Engineer: Which surface of the target does this binder cover?

Analyst: The target is an octanoyltransferase from Pseudomonadota. A 79-residue minibinder lies across a patch of its helices and pairs its tail with a neighbouring strand. Every structure and binding outcome here is computed, not measured.

Engineer: The target sequence is: MLHIHELGIQQYPLILERMQTFTKNRTENTVDEMWLLEHYPVYTQGLRANKENLLKETAIQVIHSDRGGQITYHGPGQLVAYCLLNLKRRALNIKSLVFNLETVLINLLQELDIKGTRQCGAPGVYVENKKIASLGLRVKNGCSYHGIALNIDMDLTPFTNINPCGFTKLAMTKIQNYQPNISFQVILSLWIKHFLLLFEEAS

The starting binder is: LEKYSQPFNRIRYARVIYRNGVAVMGMLDPKDRKKLEKELKKLVKAAKKSEKEFKKALKKFRKLLEKLGLSGSSDDEEI

Structure prediction before any mutation:
């Protein structure tokens, strides 16, 4: 069983605290949750980030996060899906969760005639070697939080101010570059559909 | 409380594990896919029989996941 919450646009520090609190306080009987949202413009630094990931000073807020990975950007037009899952009940670990989340994204993109791929050693989903979706997770006591960020119709310019891989400049893309007329809400519905098909019991 | 003693909860739990397990087969070579699929089918069958059979099948399945590097390991991880 999974509770799905559509939260609209949110401040990153508030949602971070809520994820941490939920994960700390949940028990083995707590129902899993998925939070669907956008963020106001923010750079987030994951546990593997360093000061060289941000290339120049910016007016956009920079927040430390406890997710995996390095630096990334969130802003309006990016679908963020936070996955608050008891992995023991699903017989998953962090690696198989990442693989399954990538599969959901690849299946979503395939429905749009967009060929998504994985890259070895680089969690995320790629189209023509450009990153279209980012993944970063934390698992505490067998329970996940954080999740995925799918680029739909956002401004990609803020990504040019960061180097999330350190030494290799990463190119970003978005669904709008391949399907210019598709709406954010259609993509949100496709994410839910493909997530439920893979993660939940068939009716 | 959702526990293995209740048949509806046990069967639902097994089917969720089956769905997520089938999805991760893409991570595995063909030999390991066959092993995982076999144990997933046994798990669903055992869930329909009894709590005792389900717990036995679940233990075997979790040992297979550990051997394949697909089980939970530490109290705190990130990617």
């Amino acid at each position: 069983m999974l509770h799905i919450h559509e939260l609209g646009i949110q401040q990153y520090p508030l949602i971070l605290e809520r994820m941490q609190t939920f994960t700390k306080n949940r028990t083995e009987n707590t129902v899993d949750e998925m939070w669907l949202l956008e963020h106001y413009p923010v750079y987030t630094q994951g546990l593997r980030a360093n000061k060289e990931n941000l290339l120049k000073e910016t007016a956009i807020q920079v927040i430390h996060s406890d997710r995996g990975g390095q630096i990334t950007y969130h802003g309006p037009g990016q679908l963020v899906a936070y996955c608050l899952l008891n992995l023991k009940r699903r017989a998953l670990n962090i690696k198989s969760l990442v693989f399954n989340l990538e599969t959901v994204l690849i299946n979503l993109l395939q429905e749009l005639d967009i060929k998504g791929t994985r890259q070895c050693g680089a969690p995320g989903v790629y189209v023509e070697n450009k990153k279209i979706a980012s993944l970063g997770l934390r698992v505490k006591n067998g329970c996940s939080y954080h999740g995925i960020a799918l680029n739909i119709d956002m401004d990609l310019t803020p990504f040019t101010n960061i180097n999330p891989c350190g030494f290799t400049k990463l190119a970003m893309t978005k669904i709008q570059n391949y399907q210019p007329n598709i709406s954010f809400q259609v993509i949100l519905s496709l994410w839910i559909k493909h997530f439920l098909l893979l993660f939940e019991e068939a009716s | 409380l959702e526990k293995y003693s209740q048949p509806f909860n046990r069967i639902r739990y097994a089917r969720v594990i089956y769905r997520n397990g089938v999805a991760v087969m893409g991570m595995l070579d063909p030999k390991d896919r066959k092993k995982l699929e076999k144990e997933l089918k046994k798990l669903v069958k055992a869930a329909k029989k009894s709590e005792k059979e389900f717990k036995k099948a679940l233990k075997k399945f979790r040992k297979l996941l550990e051997k394949l590097g697909l089980s939970g390991s530490s109290d705190d991880e990130e990617i």

What happens with binder changes Asn20→Leu and Gly69→Gln?

Analyst: Asn20, in the first helix, touches target Leu92 and hydrogen-bonds with Asn100 and Phe199. Gly69's loop backbone bonds to target Asn93. Predicted affinity decreases sharply, and no reliable pose emerges. Leucine may suit this partly polar site badly, or the loop may need glycine's flexibility.

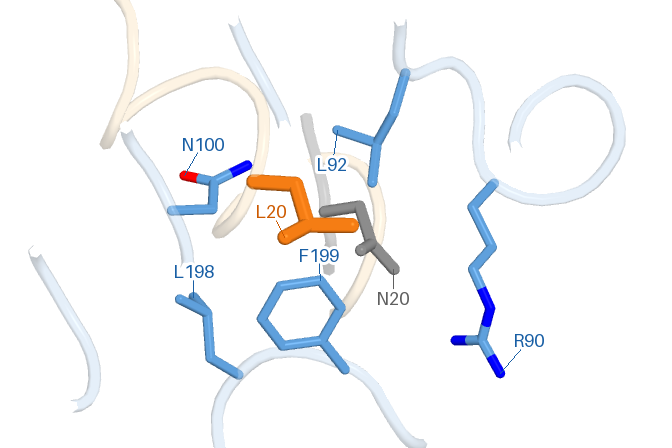
Asn20→Leu near target Leu92, Asn100 and Phe199, with the old side chain gray, the new orange and target residues blue. Only one of the repeated predictions is pictured each time, with dashes for its possible hydrogen bonds; the description keeps to bonds found in a majority of the models.

Engineer: And Leu1→Met with Asn20→Arg?

Analyst: Leu1 grazes target Asn29, and Asn20 sits as before. This mutant is a poorer predicted binder. The binder's N-terminus gains contacts with target His3, Ile4, His5 and Leu196, but Arg20, while bonding to target Arg90's backbone, brings like charges together. Repulsion may outweigh the gains.

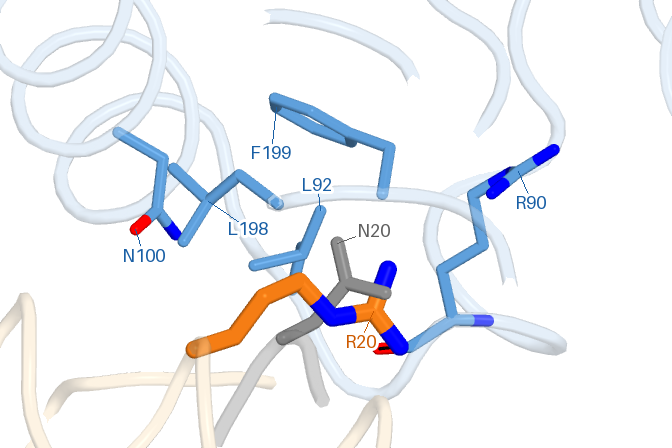
Asn20→Arg near target Arg90, Asn100 and Leu198.

Engineer: What about Val24→Gln with Gly26→Trp?

Analyst: In the first helix, Val24 rests on target Ser96 and Gly26 skims Phe99. The pair is predicted to be very harmful, leaving no dependable placement. A buried polar group or tryptophan's bulk could be responsible.

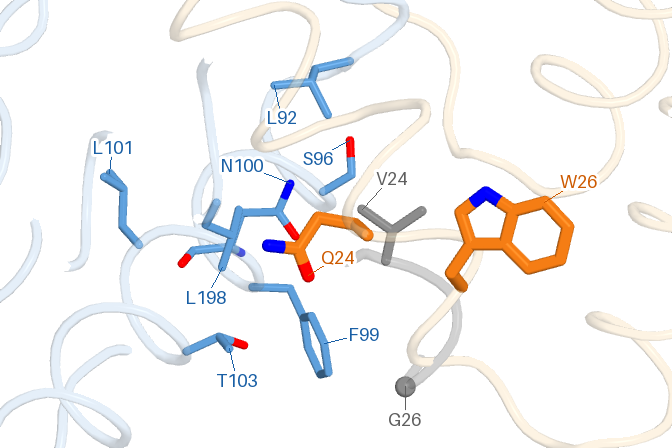
Val24→Gln and Gly26→Trp laid onto the parent's pose, near target Ser96, Phe99 and Asn100.

Engineer: Tyr13→Phe with Val24→Asp?

Analyst: Tyr13, on the same helix, leans on target Arg89, and Val24 on Ser96. The modelled interaction gets much weaker, with no convincing pose. Burying aspartate's charge is the likelier cause, though neither change is isolated.

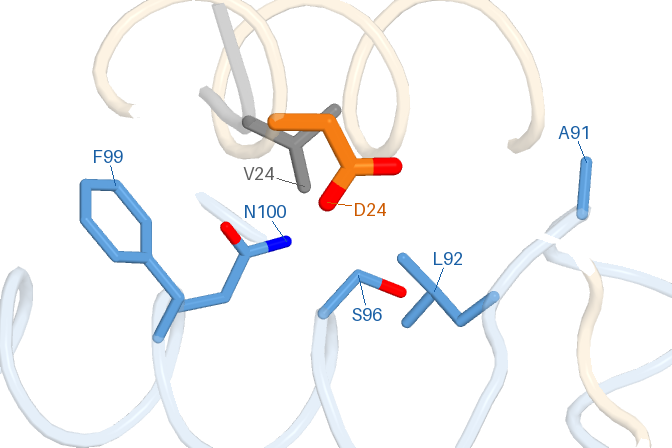
Val24→Asp laid onto the parent's pose, near target Leu92, Ser96 and Phe99.

Engineer: How about Leu65→Met with Asp75→Glu?

Analyst: Leu65, in the third helix, contacts target Ala91, while loop residue Asp75 bonds backbone to backbone with Asn141. The pair is expected to enhance affinity and enters the parent sequence. Glu75 keeps that bond, Met65 only brushes Ala91, and binder Tyr13 gains a bond to target Arg89's backbone. Other contacts come and go, leaving no clear explanation.

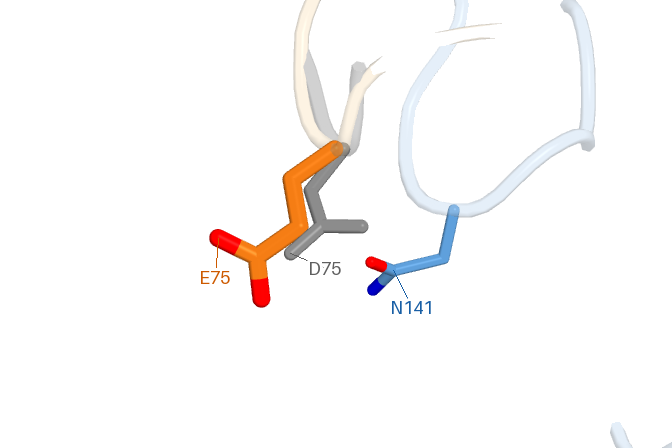
Asp75→Glu beside target Asn141.

Engineer: From there, Leu1→Met with Glu75→Lys?

Analyst: Leu1 hardly reaches target Met1, and Glu75 holds the Asn141 bond. This is a far poorer predicted binder. The new methionine finds no stable partner, and Lys75 loses the bond, merely grazing target Val139. Positive charge may be unwelcome near target Arg138 and Lys140.

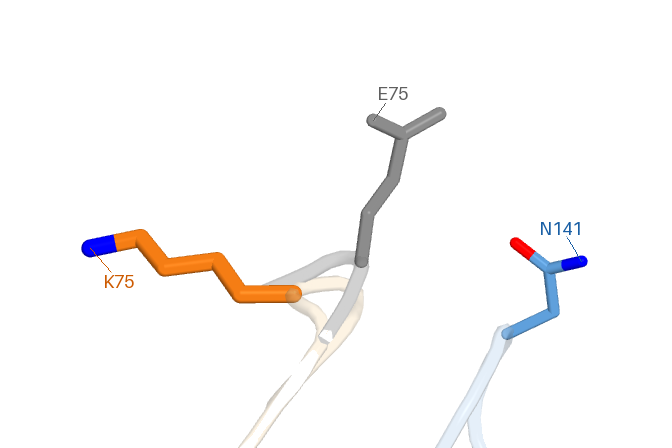
Glu75→Lys beside target Asn141.

Engineer: Glu2→Leu with Met27→Ser?

Analyst: Glu2, in the first strand, brushes target Arg89, while Met27, in the first helix, covers Lys95, Ser96 and Phe99. Predicted affinity decreases greatly, and the pose becomes uncertain. Losing methionine's nonpolar reach is a plausible cause, but Leu2 may contribute.

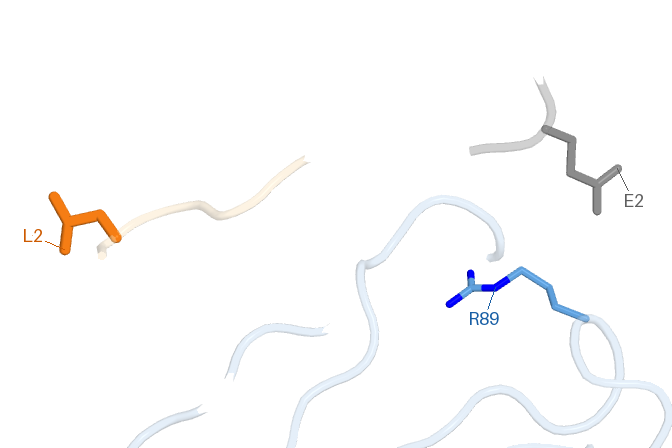
Glu2→Leu laid onto the parent's pose, near target Arg89.

Engineer: What do Leu1→Met and Val24→Leu give?

Analyst: Leu1 still skims target Met1, and Val24 rests on Ser96. The modelled interaction gets much stronger, making this the parent sequence. Leu24 spans target Ser96, Phe99 and Asn100. Binder Met1 meets target His5, Lys3 meets His3, and Tyr4 meets Ile4 and Leu196. Leucine probably fills the site better. The methionine also appears in poorer mutants, so it guarantees nothing, but may help here.

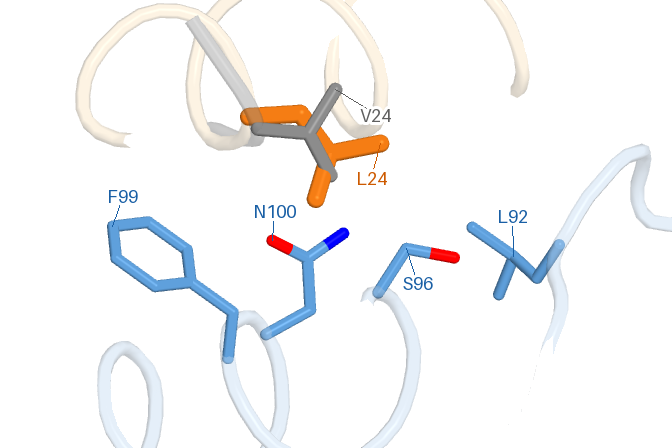
Val24→Leu near target Ser96, Phe99 and Asn100.

Engineer: And Asn20→Gln with Ser71→Tyr?

Analyst: Asn20 now hydrogen-bonds with target Asn100 and Leu198, and loop residue Ser71 touches Ala91 and Leu92. Predicted affinity increases, and both changes join the parent sequence. Tyr71 keeps serine's contacts, lies against target Lys88 and bonds to its backbone. Gln20 simply rests on Leu198, so asparagine's bonds appear dispensable. The ring's broader coverage may explain the gain.

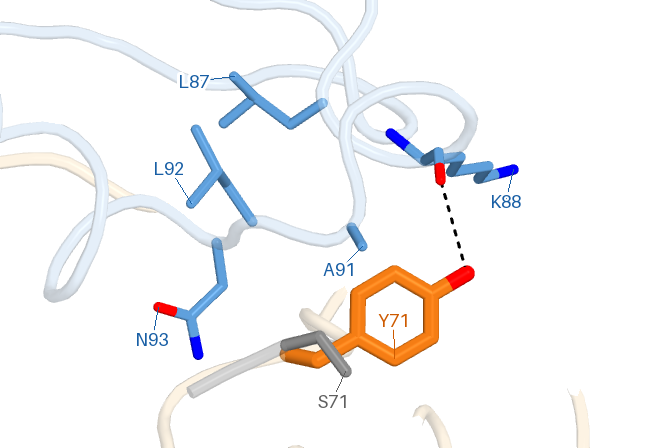
Ser71→Tyr near target Lys88, Ala91 and Leu92.

Engineer: Arg33→Gln with Leu64→Val?

Analyst: These sit in the second and third helices, without lasting target contact. The changes are predicted to be harmless but bring no gain, so the parent sequence stays. Neither replacement engages the target, which probably explains it.

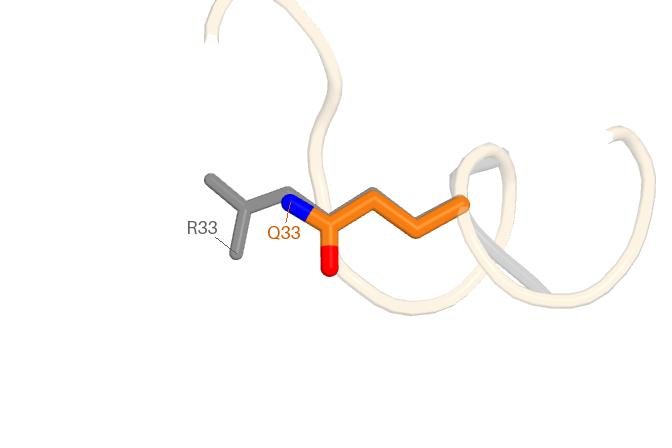
Arg33→Gln, with no target residue close enough to draw.

Engineer: Val16→Ile with Leu40→Ile?

Analyst: Val16, in the first helix, touches target Phe199, Glu200 and Glu201, while Leu40, in the second, has no steady partner. Predicted affinity is about the same, and neither change is kept. Ile16 retains both glutamates, suggesting similar branched side chains serve comparably.

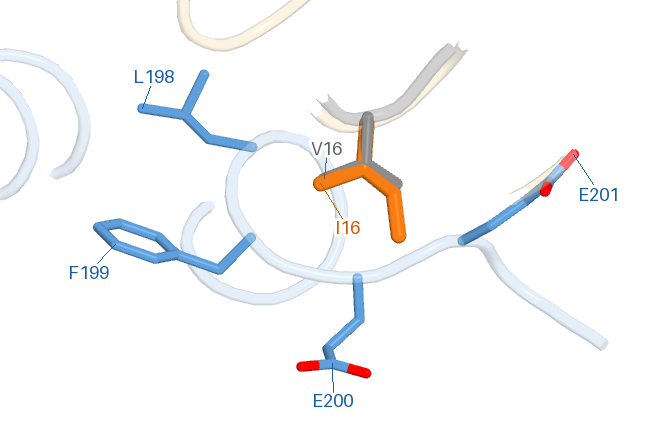
Val16→Ile near target Phe199, Glu200 and Glu201.

Engineer: What about Ser5→Asn with Leu24→Thr?

Analyst: Loop residue Ser5 brushes target Met1 and Leu2, and Leu24 spans Ser96, Phe99 and Asn100. The pair is expected to reduce affinity. Asn5 settles against target Met1, and Thr24 bonds to Asn100 but gives up leucine's packing. A hydrogen bond seems a poor substitute for that coverage.

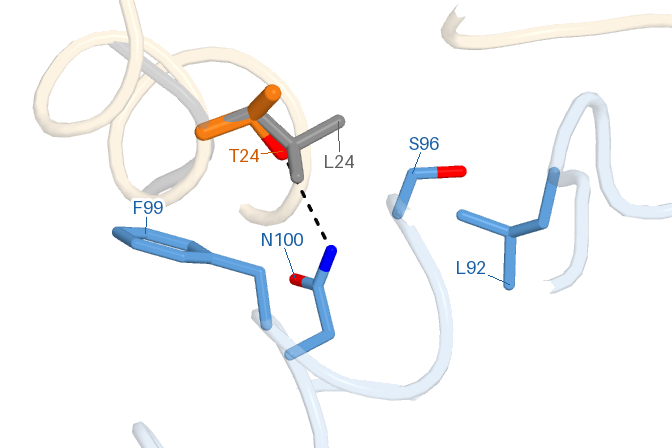
Leu24→Thr near target Ser96, Phe99 and Asn100.

Engineer: Glu2→Lys with Leu24→Ala?

Analyst: Glu2 now pairs its backbone with target Ile4, close to the similarly charged Glu6, and Leu24 sits as before. The mutant is a poorer predicted binder. Lys2 keeps the pairing and forms a salt bridge with Glu6, but Ala24 scarcely reaches Phe99 and Asn100. Lost packing probably outweighs the better charge match.

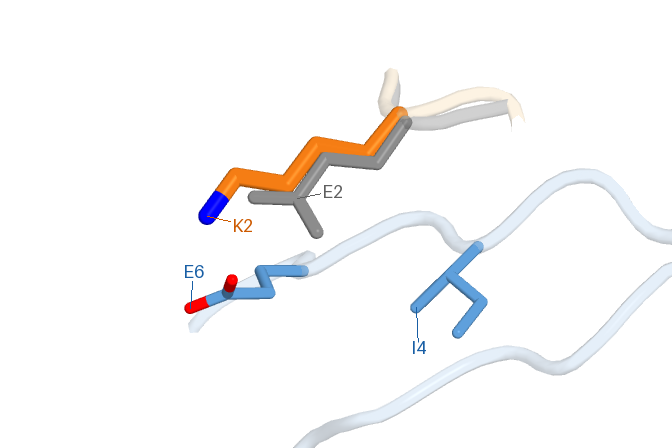
Glu2→Lys near target Ile4 and Glu6.

Engineer: How do Tyr13→Gln and Glu77→Leu fare?

Analyst: Tyr13 lies against target Arg89 and bonds to its backbone. Glu77, in the tail strand, touches target Ile94 and pairs with Val139. The modelled interaction gets weaker. Leu77 preserves those contacts, while Gln13 keeps only the bond. Binder Tyr71 also loses its packing against target Lys88, and binder Gly72 its bond to Asn93. These losses may matter, but either change could cause them.

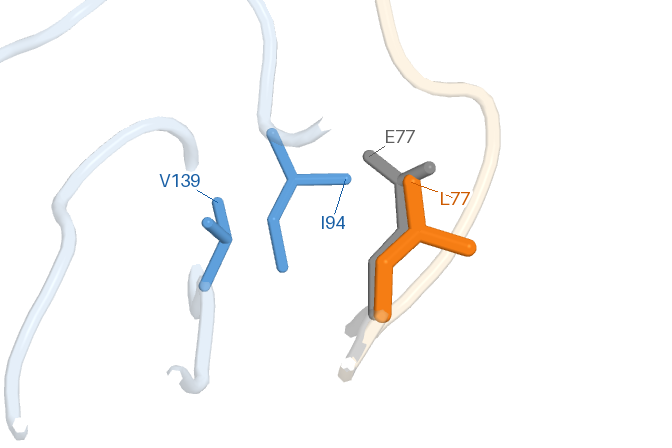
Glu77→Leu near target Ile94 and Val139.

Engineer: Arg19→Phe with Ile79→Val?

Analyst: Arg19, in the first helix, bonds to the backbones of target Leu197 and Glu200. Terminal Ile79 nestles among target Ile94, Lys95, Val98 and Pro123 and pairs with Leu137. Predicted affinity decreases. Phe19 only grazes target Leu198, while Val79 loses Lys95 but adds a backbone bond to Gly68. Arginine's missing hydrogen bonds are a likely cost.

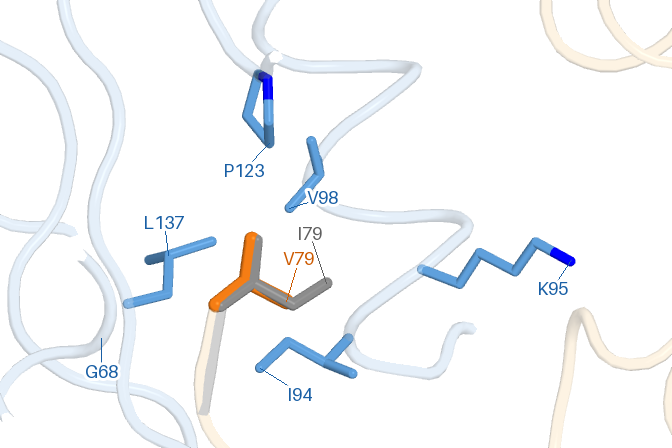
Ile79→Val near target Ile94, Val98, Pro123 and Leu137.

Engineer: And Leu70→Ala with Gly72→Ala?

Analyst: Both loop residues bond through their backbones to target Asn93, and Leu70 also touches and bonds to Ser96. The pair is predicted to be very harmful, and no trustworthy pose remains. The loop may depend on leucine's bulk, glycine's flexibility or both.

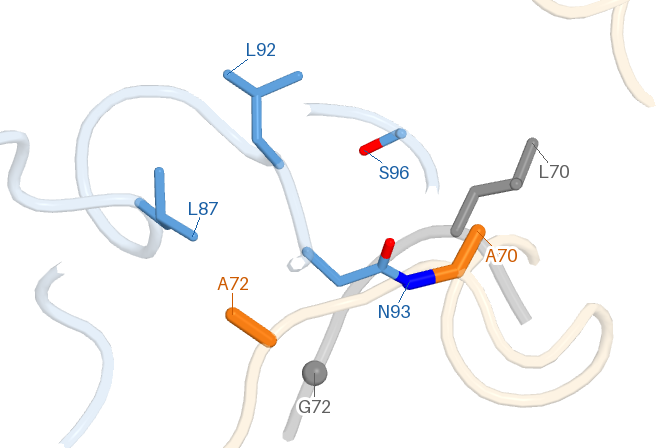
Leu70→Ala and Gly72→Ala near target Leu92, Asn93 and Ser96.

Engineer: Which design comes out best?

Analyst: The one carrying Leu1→Met, Asn20→Gln, Val24→Leu, Leu65→Met, Ser71→Tyr and Asp75→Glu. It is a far better predicted binder than the start, with a confidently modelled interface.

Its sequence is: MEKYSQPFNRIRYARVIYRQGVALMGMLDPKDRKKLEKELKKLVKAAKKSEKEFKKALKKFRKLMEKLGLYGSSEDEEI

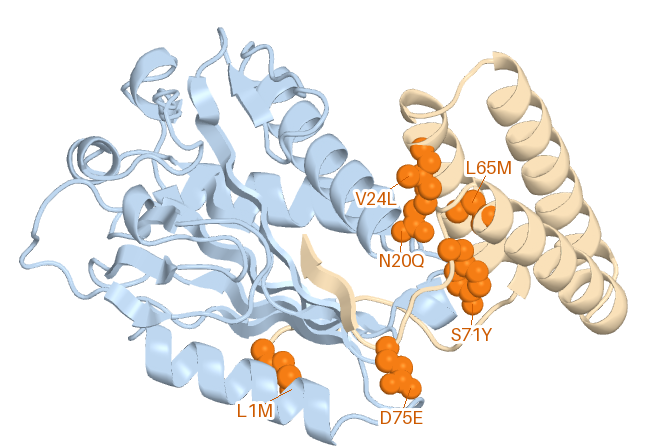
The final complex, with the target pale blue, the binder pale orange and side chains differing from the start as orange spheres.

Engineer: So what does this target want from a binder?

Analyst: The changes come in pairs, so individual preferences are inferences. Along the binder's first helix, the predictions favor sizeable nonpolar side chains, Leu24 and Met27, against target Phe99. They also favor an aromatic Tyr13 on target Arg89, and Arg19 donating hydrogen bonds to the target's backbone. In the loop, they favor keeping Gly69, Leu70 and Gly72 around target Asn93, with Tyr71 reaching target Lys88.

Both binder ends pair with target strands, through positions 2 and 4 and positions 77 and 79. The favored tail is acidic, with Asp76 and Glu78 forming salt bridges to target Arg138 and Arg48, and ends in nonpolar Ile79. The predictions argue against small or polar side chains at binder positions 24 and 27, positive charge at 20 or 75, and replacing the loop's glycines at 69 and 72.